How does a protein grip a surface made of aromatic rings, small aliphatic groups and scattered charges? It has to cover the greasy parts closely while leaving every polar group a partner, either water or an atom of its own. That is the problem posed here by a bacterial cyclophilin TM1367-like domain-containing protein, and the binder is a nanobody.

Target sequence: MPTTVIIKTGALIIPAELNDSLSAKKLRTLLPLELSMSRWGDEYYGDCGIDVELSQEAREVMEVGELAVWPAGKALCIFFGPTPVSSGIEPRAVSPVNPVGKLTGHYDVMKKLGSSVHVRIEISK

Starting nanobody: QVQLVESGGGLVQAGGSLRLSCAASGSVDNILIMGWYRQAPGKQRELVAAIAIDGWTFYADSVKGRFTLSRDNAKNTVYLQMNSLKPEDTAVYYCNVQAEDDYWGQGTQVTVSS

Structure prediction before any mutation:
Amino acid sequence: MPTTVIIKTGALIIPAELNDSLSAKKLRTLLPLELSMSRWGDEYYGDCGIDVELSQEAREVMEVGELAVWPAGKALCIFFGPTPVSSGIEPRAVSPVNPVGKLTGHYDVMKKLGSSVHVRIEISK
Amino acid sequence: QVQLVESGGGLVQAGGSLRLSCAASGSVDNILIMGWYRQAPGKQRELVAAIAIDGWTFYADSVKGRFTLSRDNAKNTVYLQMNSLKPEDTAVYYCNVQAEDDYWGQGTQVTVSS
């Protein structure tokens, strides 16, 4: 069953759904999660302490709005547009990441946020 | 906090070579990505080459086959070997480190004359 979460940063509340992957289930065990996230193009990433291996579903090329975990950095990643390694408009991670979900709300506002954000992620009630 | 020291820029004729270096110090255990960006006058800063903590590398299409990025993990230093330089490579080159925040060097000028 997909898990519905909300991502809070400042006054913004952005809904998302976690998928049923092993990495997404592990991420769910860490919720509620507060972390600082750094910007890399149209991506935010932040150390969330997750300890997972690369999955069979790991990809470099992501969809706009996708959430993933990067095992090498123990990081949660939120993709909302091109990154410095993208060759077009599609988001691209620097190395393979495990997809864990998608934003289900408007994410265009994230492009206007700064070089770092503080984020709280919690299960939606 | 991460501090970056860049070196190796200068003036070179087309077809020549330069080697840039960037040494990181401070909170180096948190470094996830090291690399080089460049910015030519009137253009946006672009990523040239990067190496991630897991060893994956990226090169911009415009430099593939000519530039080589290497890392000395013991010194937390990356090197950009730039061969077969073209006038189009003229830019300020910036070392960049991604950790819990991003850190930038002061930039080093590379000028390739025809």

Every structure here is modelled, and every effect on binding comes from a computed interface score rather than an experiment. Residues are numbered sequentially along each chain, not by an antibody scheme. Substitutions are always in the nanobody, and each design is made from, and compared with, the running best.

What happens with Ile53→Val, in CDR2, where the isoleucine rests against the target's Trp70 and Ala72?

Result: The substitution is predicted to be harmless, and the starting design remains the running best. Valine reaches both target residues, so the extra carbon of isoleucine seems dispensable.

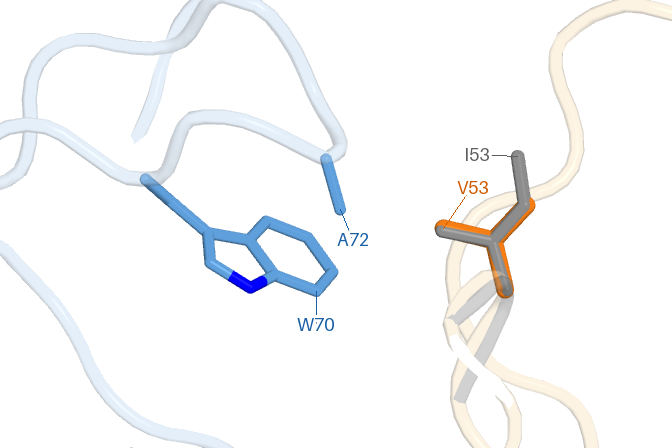
Ile53→Val beside target Trp70 and Ala72, with the old side chain gray, the new one orange and target residues blue. Throughout, dashed lines are the polar contacts of just the one model drawn; the discussion ignores those that don't recur across predictions.

What about the same trim in CDR1, Ile33→Val, where the isoleucine lies against the target's Trp40 and Val94?

Result: Predicted binding is far weaker, and the model no longer places the nanobody with confidence. There are no reliable new contacts to read, but isoleucine may fill this hydrophobic space so exactly that one carbon matters.

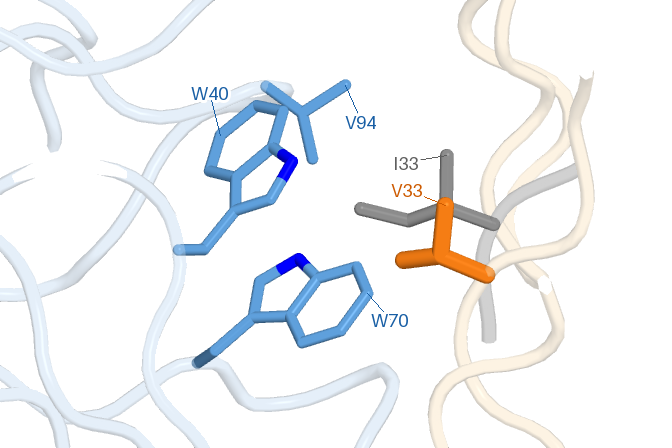
Ile33→Val with target Trp40, Trp70 and Val94.

How does Ile33→Arg fare, putting a long, charged side chain at that same spot by the target's Trp40 and Val94?

Result: This design is far inferior by the score, again without a dependable pose. Burying a charge is costly, and together the two variants suggest that the spot demands both the right size and a nonpolar surface. Ile33 stays.

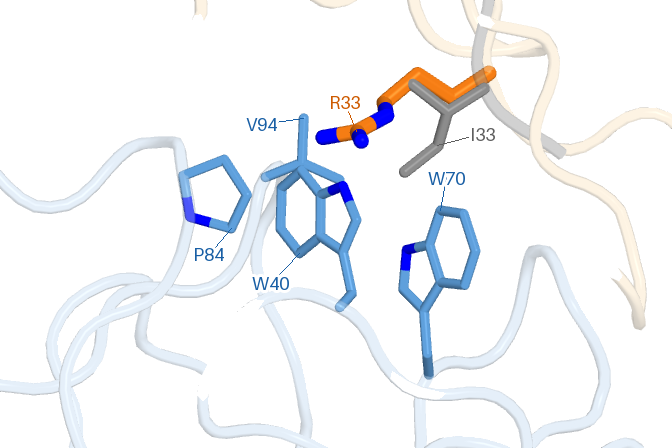
Ile33→Arg, laid onto the earlier pose, with target Trp40, Trp70, Pro84 and Val94.

Phe58, in CDR2, leans on the target's Val85. What does Phe58→Met do?

Result: The predicted effect is strongly negative, and the complex has no trustworthy arrangement. Methionine is hydrophobic too, but its flexible chain may be a poor stand-in for a flat, rigid ring.

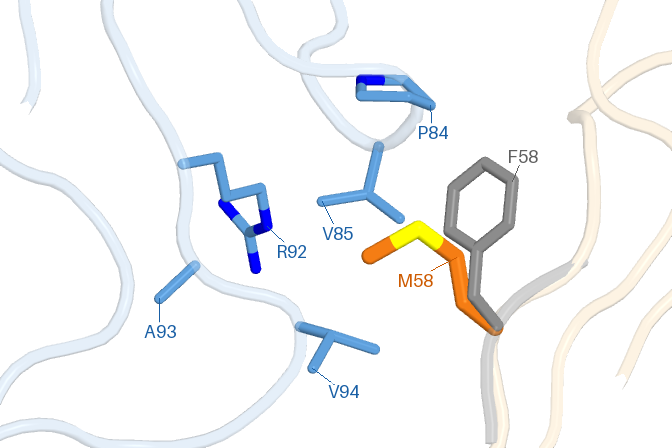
Phe58→Met, laid onto the earlier pose, with target Pro84, Val85, Arg92 and Val94.

Asp102, in CDR3, has no lasting contact with the target. What should we expect from Asp102→Glu?

Result: The design is predicted to bind better and becomes the running best. Glutamate keeps the charge and makes no steady contact either, so the contacts do not explain the gain.

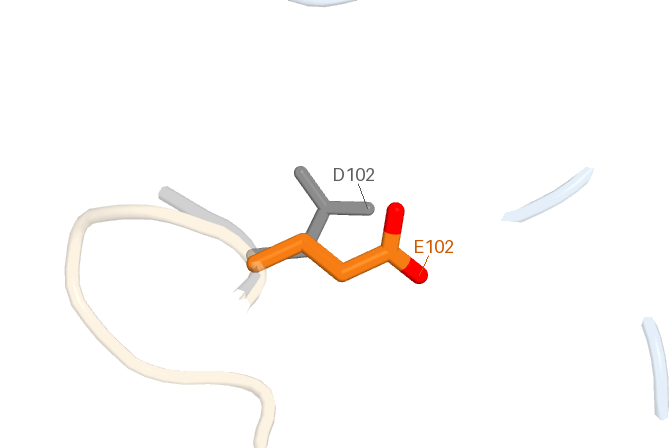
Asp102→Glu, with no target residue near enough to be drawn.

What comes of Ile53→Tyr + Asp54→Ser? The isoleucine touches the target's Trp70 and Ala72, while the aspartate lies against Ala72 and hydrogen-bonds to target Ser95.

Result: The pair is predicted to be very harmful, leaving the binding mode uncertain. Tyrosine may be too bulky where isoleucine and valine fit, or serine may not replace the aspartate's hydrogen bond; we cannot separate the two.

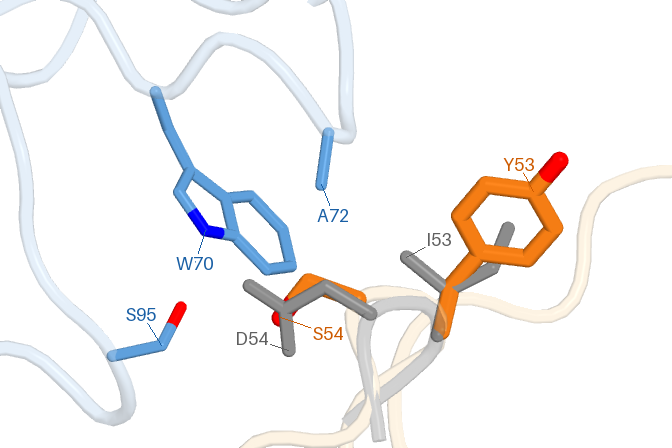
Ile53→Tyr + Asp54→Ser, laid onto the earlier pose, with target Trp70, Ala72 and Ser95.

How does Phe58→Glu behave, with an acid replacing the ring that meets target Val85?

Result: It is predicted to bind much worse. Glutamate still touches Val85, now joined there by the nanobody's Leu47, and forms a salt bridge with target Arg92. But it also sits near target Glu60, and that repulsion, plus the cost of stripping water from a charge, probably outweighs the bridge.

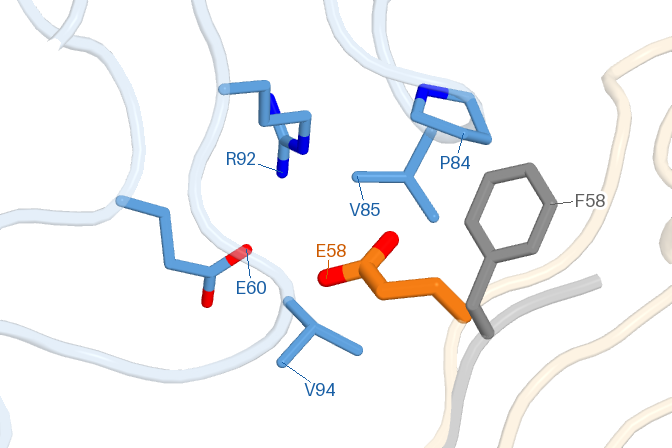
Phe58→Glu with target Glu60, Val85, Arg92 and Val94.

Glu100, in CDR3, makes a backbone hydrogen bond to the target's Ser38. What follows from the charge reversal Glu100→Arg?

Result: The predicted effect is positive, and Arg100 joins Glu102 in the running best. The backbone bond persists and no new contact appears. One possible reason is that shedding an acid from this acidic loop improves its general electrostatics.

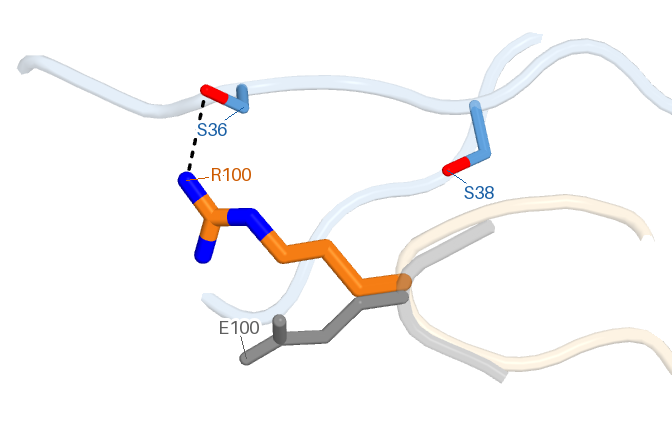
Glu100→Arg with target Ser36 and Ser38.

What of Ala52→Ile + Phe58→Ile, both in CDR2? The alanine currently nestles against the target's Trp70 and Val94, and the phenylalanine against its Val85.

Result: Predicted binding falls steeply, and no convincing pose emerges. Isoleucine could crowd the space that alanine occupies, or fail to mimic the ring at 58, and either might be enough.

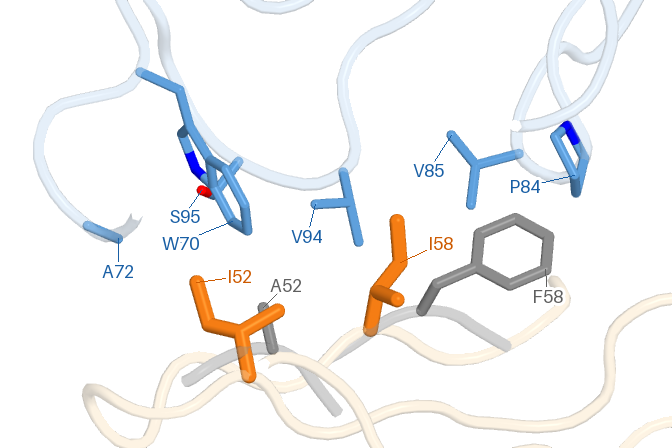
Ala52→Ile + Phe58→Ile, laid out with target Trp70, Val85 and Val94.

Where does Asp54→Arg + Arg100→Lys lead? The aspartate touches target Ala72 and bonds to target Ser95; the arginine's backbone bonds to target Ser38.

Result: By the score, the design is greatly inferior. Lys100 keeps the backbone bond, whereas Arg54 retains Ala72 but loses Ser95. Nanobody Ile33, Ala52 and Trp56 also lose touch with target Val94, Trp70 and Glu60, respectively. That pattern casts suspicion on position 54, though this pair alone cannot settle it.

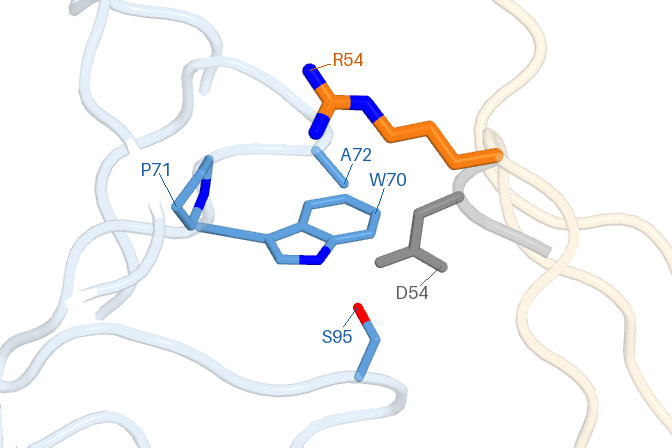
Asp54→Arg with target Trp70, Pro71, Ala72 and Ser95.

With Arg100 and Glu102 in place, how does Ile53→Val perform against the target's Trp70 and Ala72?

Result: Predicted binding is essentially unchanged, so Ile53 is retained. Valine again covers both residues, and although neighbouring Ala52 slips away from target Trp70, that contact appears to count for little.

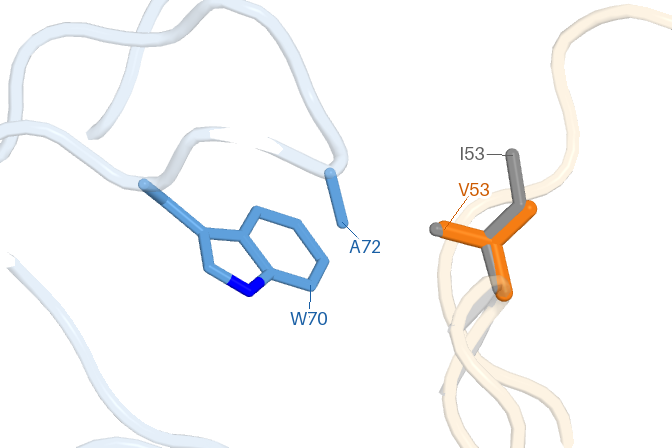
Ile53→Val with target Trp70 and Ala72.

What happens when Phe58→Asn puts a neutral amide where the ring meets target Val85?

Result: The predicted effect is neutral, and the running best stands. Asparagine touches Val85 and hydrogen-bonds to the backbone of target Val94. Nanobody Leu47 also reaches Val85 and Trp56 gains a bond to target Glu60, while Ala52 leaves target Trp70. The new bonds plausibly repay the loss of the ring, without glutamate's charge.

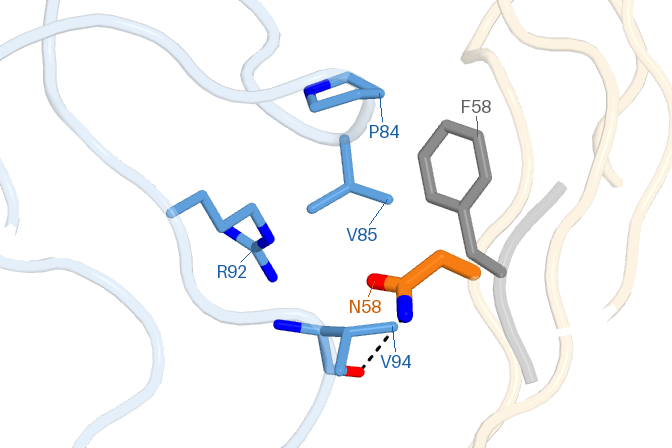
Phe58→Asn with target Pro84, Val85, Arg92 and Val94.

Trp56, in CDR2, spreads over the target's Glu60, Ser95 and Pro96, and Phe58 touches its Val85. What does Trp56→His + Phe58→His bring?

Result: The design is about level by the score and is not carried forward. His56 keeps Ser95 and Pro96 but misses Glu60. His58 touches Val85 and target Val94, bonding to the latter's backbone as asparagine does. Again Leu47 gains Val85 and Ala52 loses target Trp70. Smaller polar rings seem adequate, at least together.

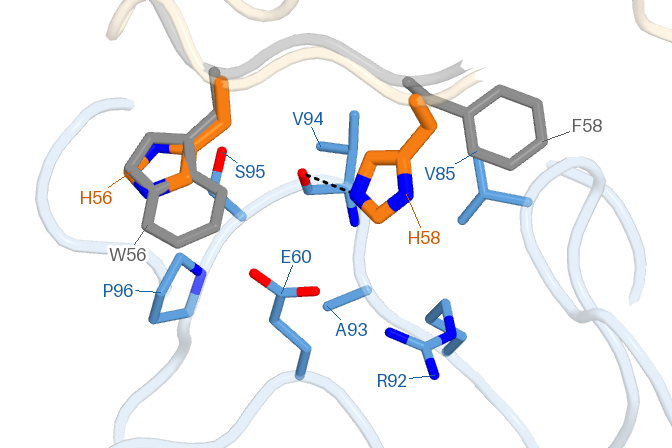
Trp56→His + Phe58→His with target Glu60, Val85, Val94, Ser95 and Pro96.

What does Arg100→Lys do alone, at the residue whose backbone bonds to target Ser38?

Result: It is predicted to be harmless, and Arg100 stays. Lysine preserves both the bond and the positive charge. This makes Asp54→Arg the likely cause of the large loss when the two are combined.

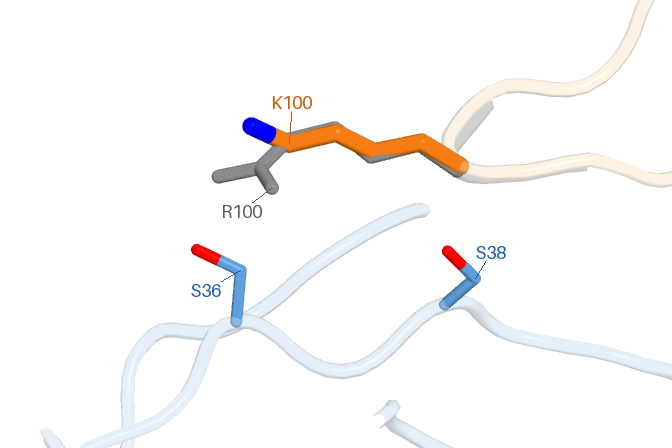
Arg100→Lys with target Ser36 and Ser38.

How does Asp29→Ala + Asp101→Gly turn out? Asp29, in CDR1, has no stable target contact, and Asp101, in CDR3, only grazes the target's Ser38.

Result: Predicted binding is stronger, and both substitutions enter the running best. Gly101 takes over the backbone bond to Ser38 from Arg100, while Ala29 makes no steady contact. Nanobody Ala99 loses its backbone bond to target Tyr45, and Ala52 loses target Trp70. Glycine may let the loop settle differently, or removing two acids may help, but neither substitution can claim the credit alone.

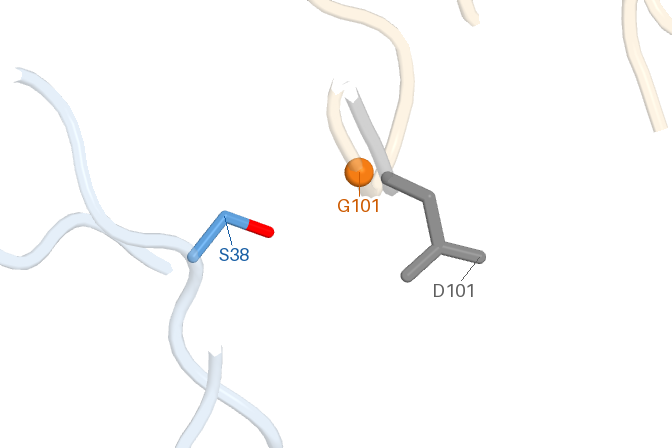
Asp101→Gly with target Ser38.

What is the effect of Phe58→Val, a small branched group in place of the ring on target Val85?

Result: The design is predicted to bind worse and is dropped. Valine still touches Val85, and the framework's Tyr37 and Leu47 gain contacts with target Pro84 and Val85, respectively. Presumably that is too little, since valine offers neither phenylalanine's broad face nor the hydrogen bond of asparagine or histidine.

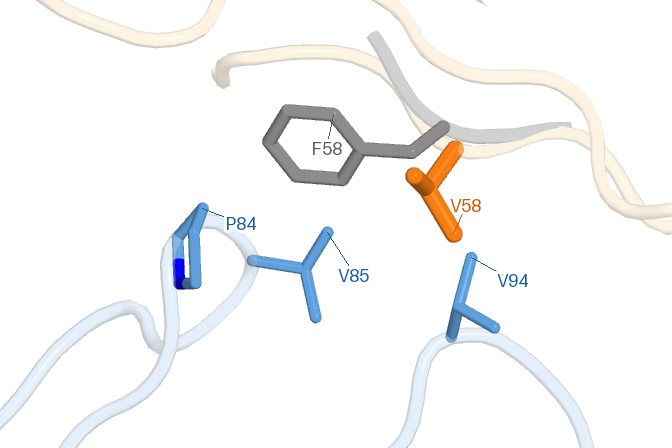
Phe58→Val with target Pro84, Val85 and Val94.

Ala99, in CDR3, now only brushes the target's Tyr45. What does Ala99→Ser do?

Result: There is no appreciable predicted effect, so alanine remains. Serine makes the same glancing contact, and its hydroxyl apparently finds no partner on the target.

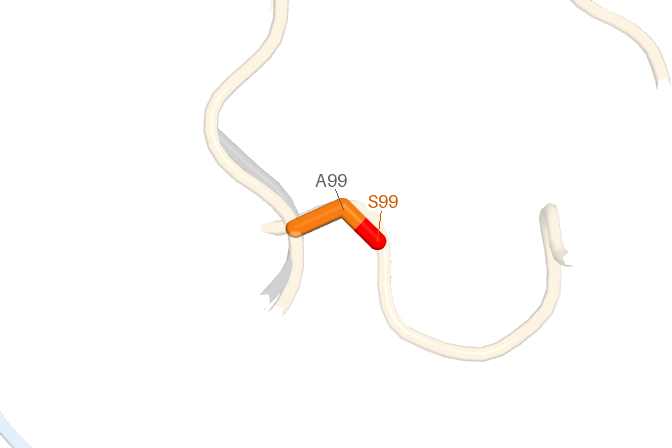
Ala99→Ser, with no target residue within drawing distance.

How does Trp56→His fare by itself, replacing the indole that covers target Glu60, Ser95 and Pro96?

Result: Predicted binding holds about steady, and Trp56 is kept. Histidine again lies on Ser95 and Pro96 without reaching Glu60, suggesting that a ring over those two residues does most of this position's work.

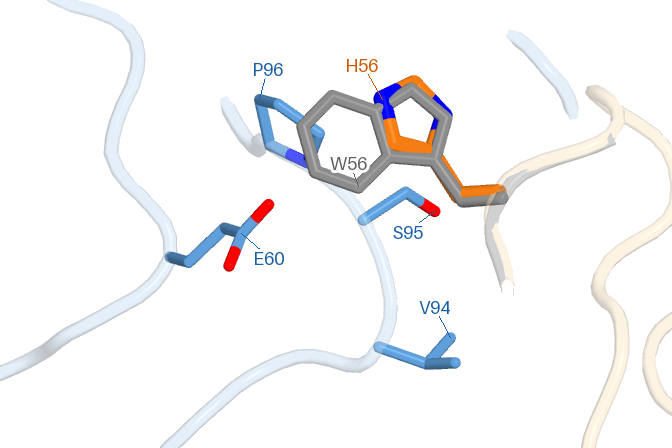
Trp56→His with target Glu60, Val94, Ser95 and Pro96.

What do we get from Phe58→Asn + Ala99→Ser, where the ring touches target Val85 and the alanine skims target Tyr45?

Result: The combination is predicted to be harmless, and the running best is unchanged. Asn58 again touches Val85, as does Leu47, and bonds to the backbone of target Val94. Ser99 has no steady contact, and Gly101 loses its bond to target Ser38, which suggests that this bond is not essential.

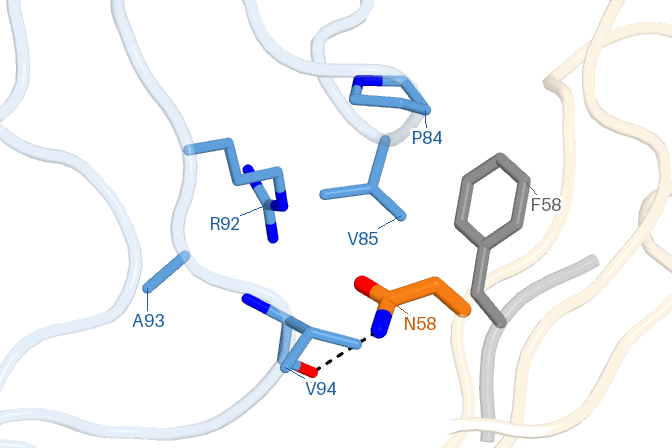
Phe58→Asn with target Pro84, Val85, Arg92 and Val94.

The best design overall carries Asp29→Ala + Glu100→Arg + Asp101→Gly + Asp102→Glu. It is predicted to bind far better than the starting nanobody, with a confidently modelled interface.

Final nanobody: QVQLVESGGGLVQAGGSLRLSCAASGSVANILIMGWYRQAPGKQRELVAAIAIDGWTFYADSVKGRFTLSRDNAKNTVYLQMNSLKPEDTAVYYCNVQARGEYWGQGTQVTVSS

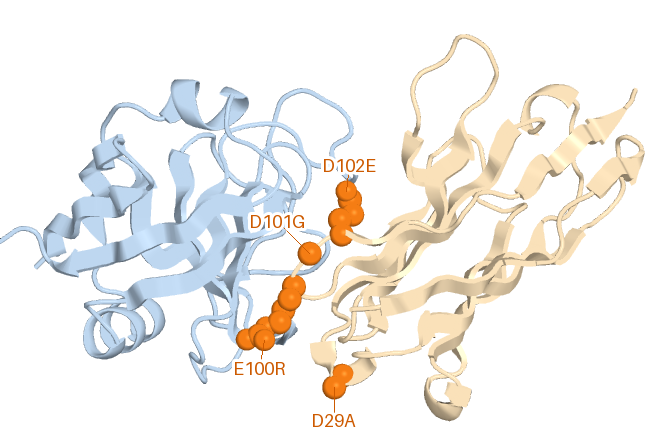
The whole final complex, target pale blue and nanobody pale orange, with side chains that differ from the start as orange spheres.

So what does this target want? The predictions favor a closely fitted hydrophobic centre, with nanobody Ile33 on target Trp40 and Val94; both valine and arginine are to be avoided there. Around it, nanobody Leu32 covers target Tyr45 and Trp70, Leu47 meets Pro84, and Gln98 lies on Trp40 and bonds to Tyr45, though none of these three is varied.

In CDR2, the predictions favor isoleucine or valine at 53, aspartate at 54 to bond with target Ser95, and tryptophan or histidine at 56 over target Pro96. Keeping Ala52 small and avoiding tyrosine at 53 is prudent, although the evidence comes only from paired substitutions. Position 58 suits phenylalanine, or a neutral group such as asparagine that bonds to the target's Val94 backbone. Methionine, valine and glutamate at 58 are disfavored, as, probably, is arginine at 54.

The predicted gains all arise at the edge of the interface: a basic residue rather than glutamate at 100, glutamate rather than aspartate at 102, and Ala29 together with Gly101. None adds a side-chain contact, so the predictions favor preserving the central packing and tuning the loops around it.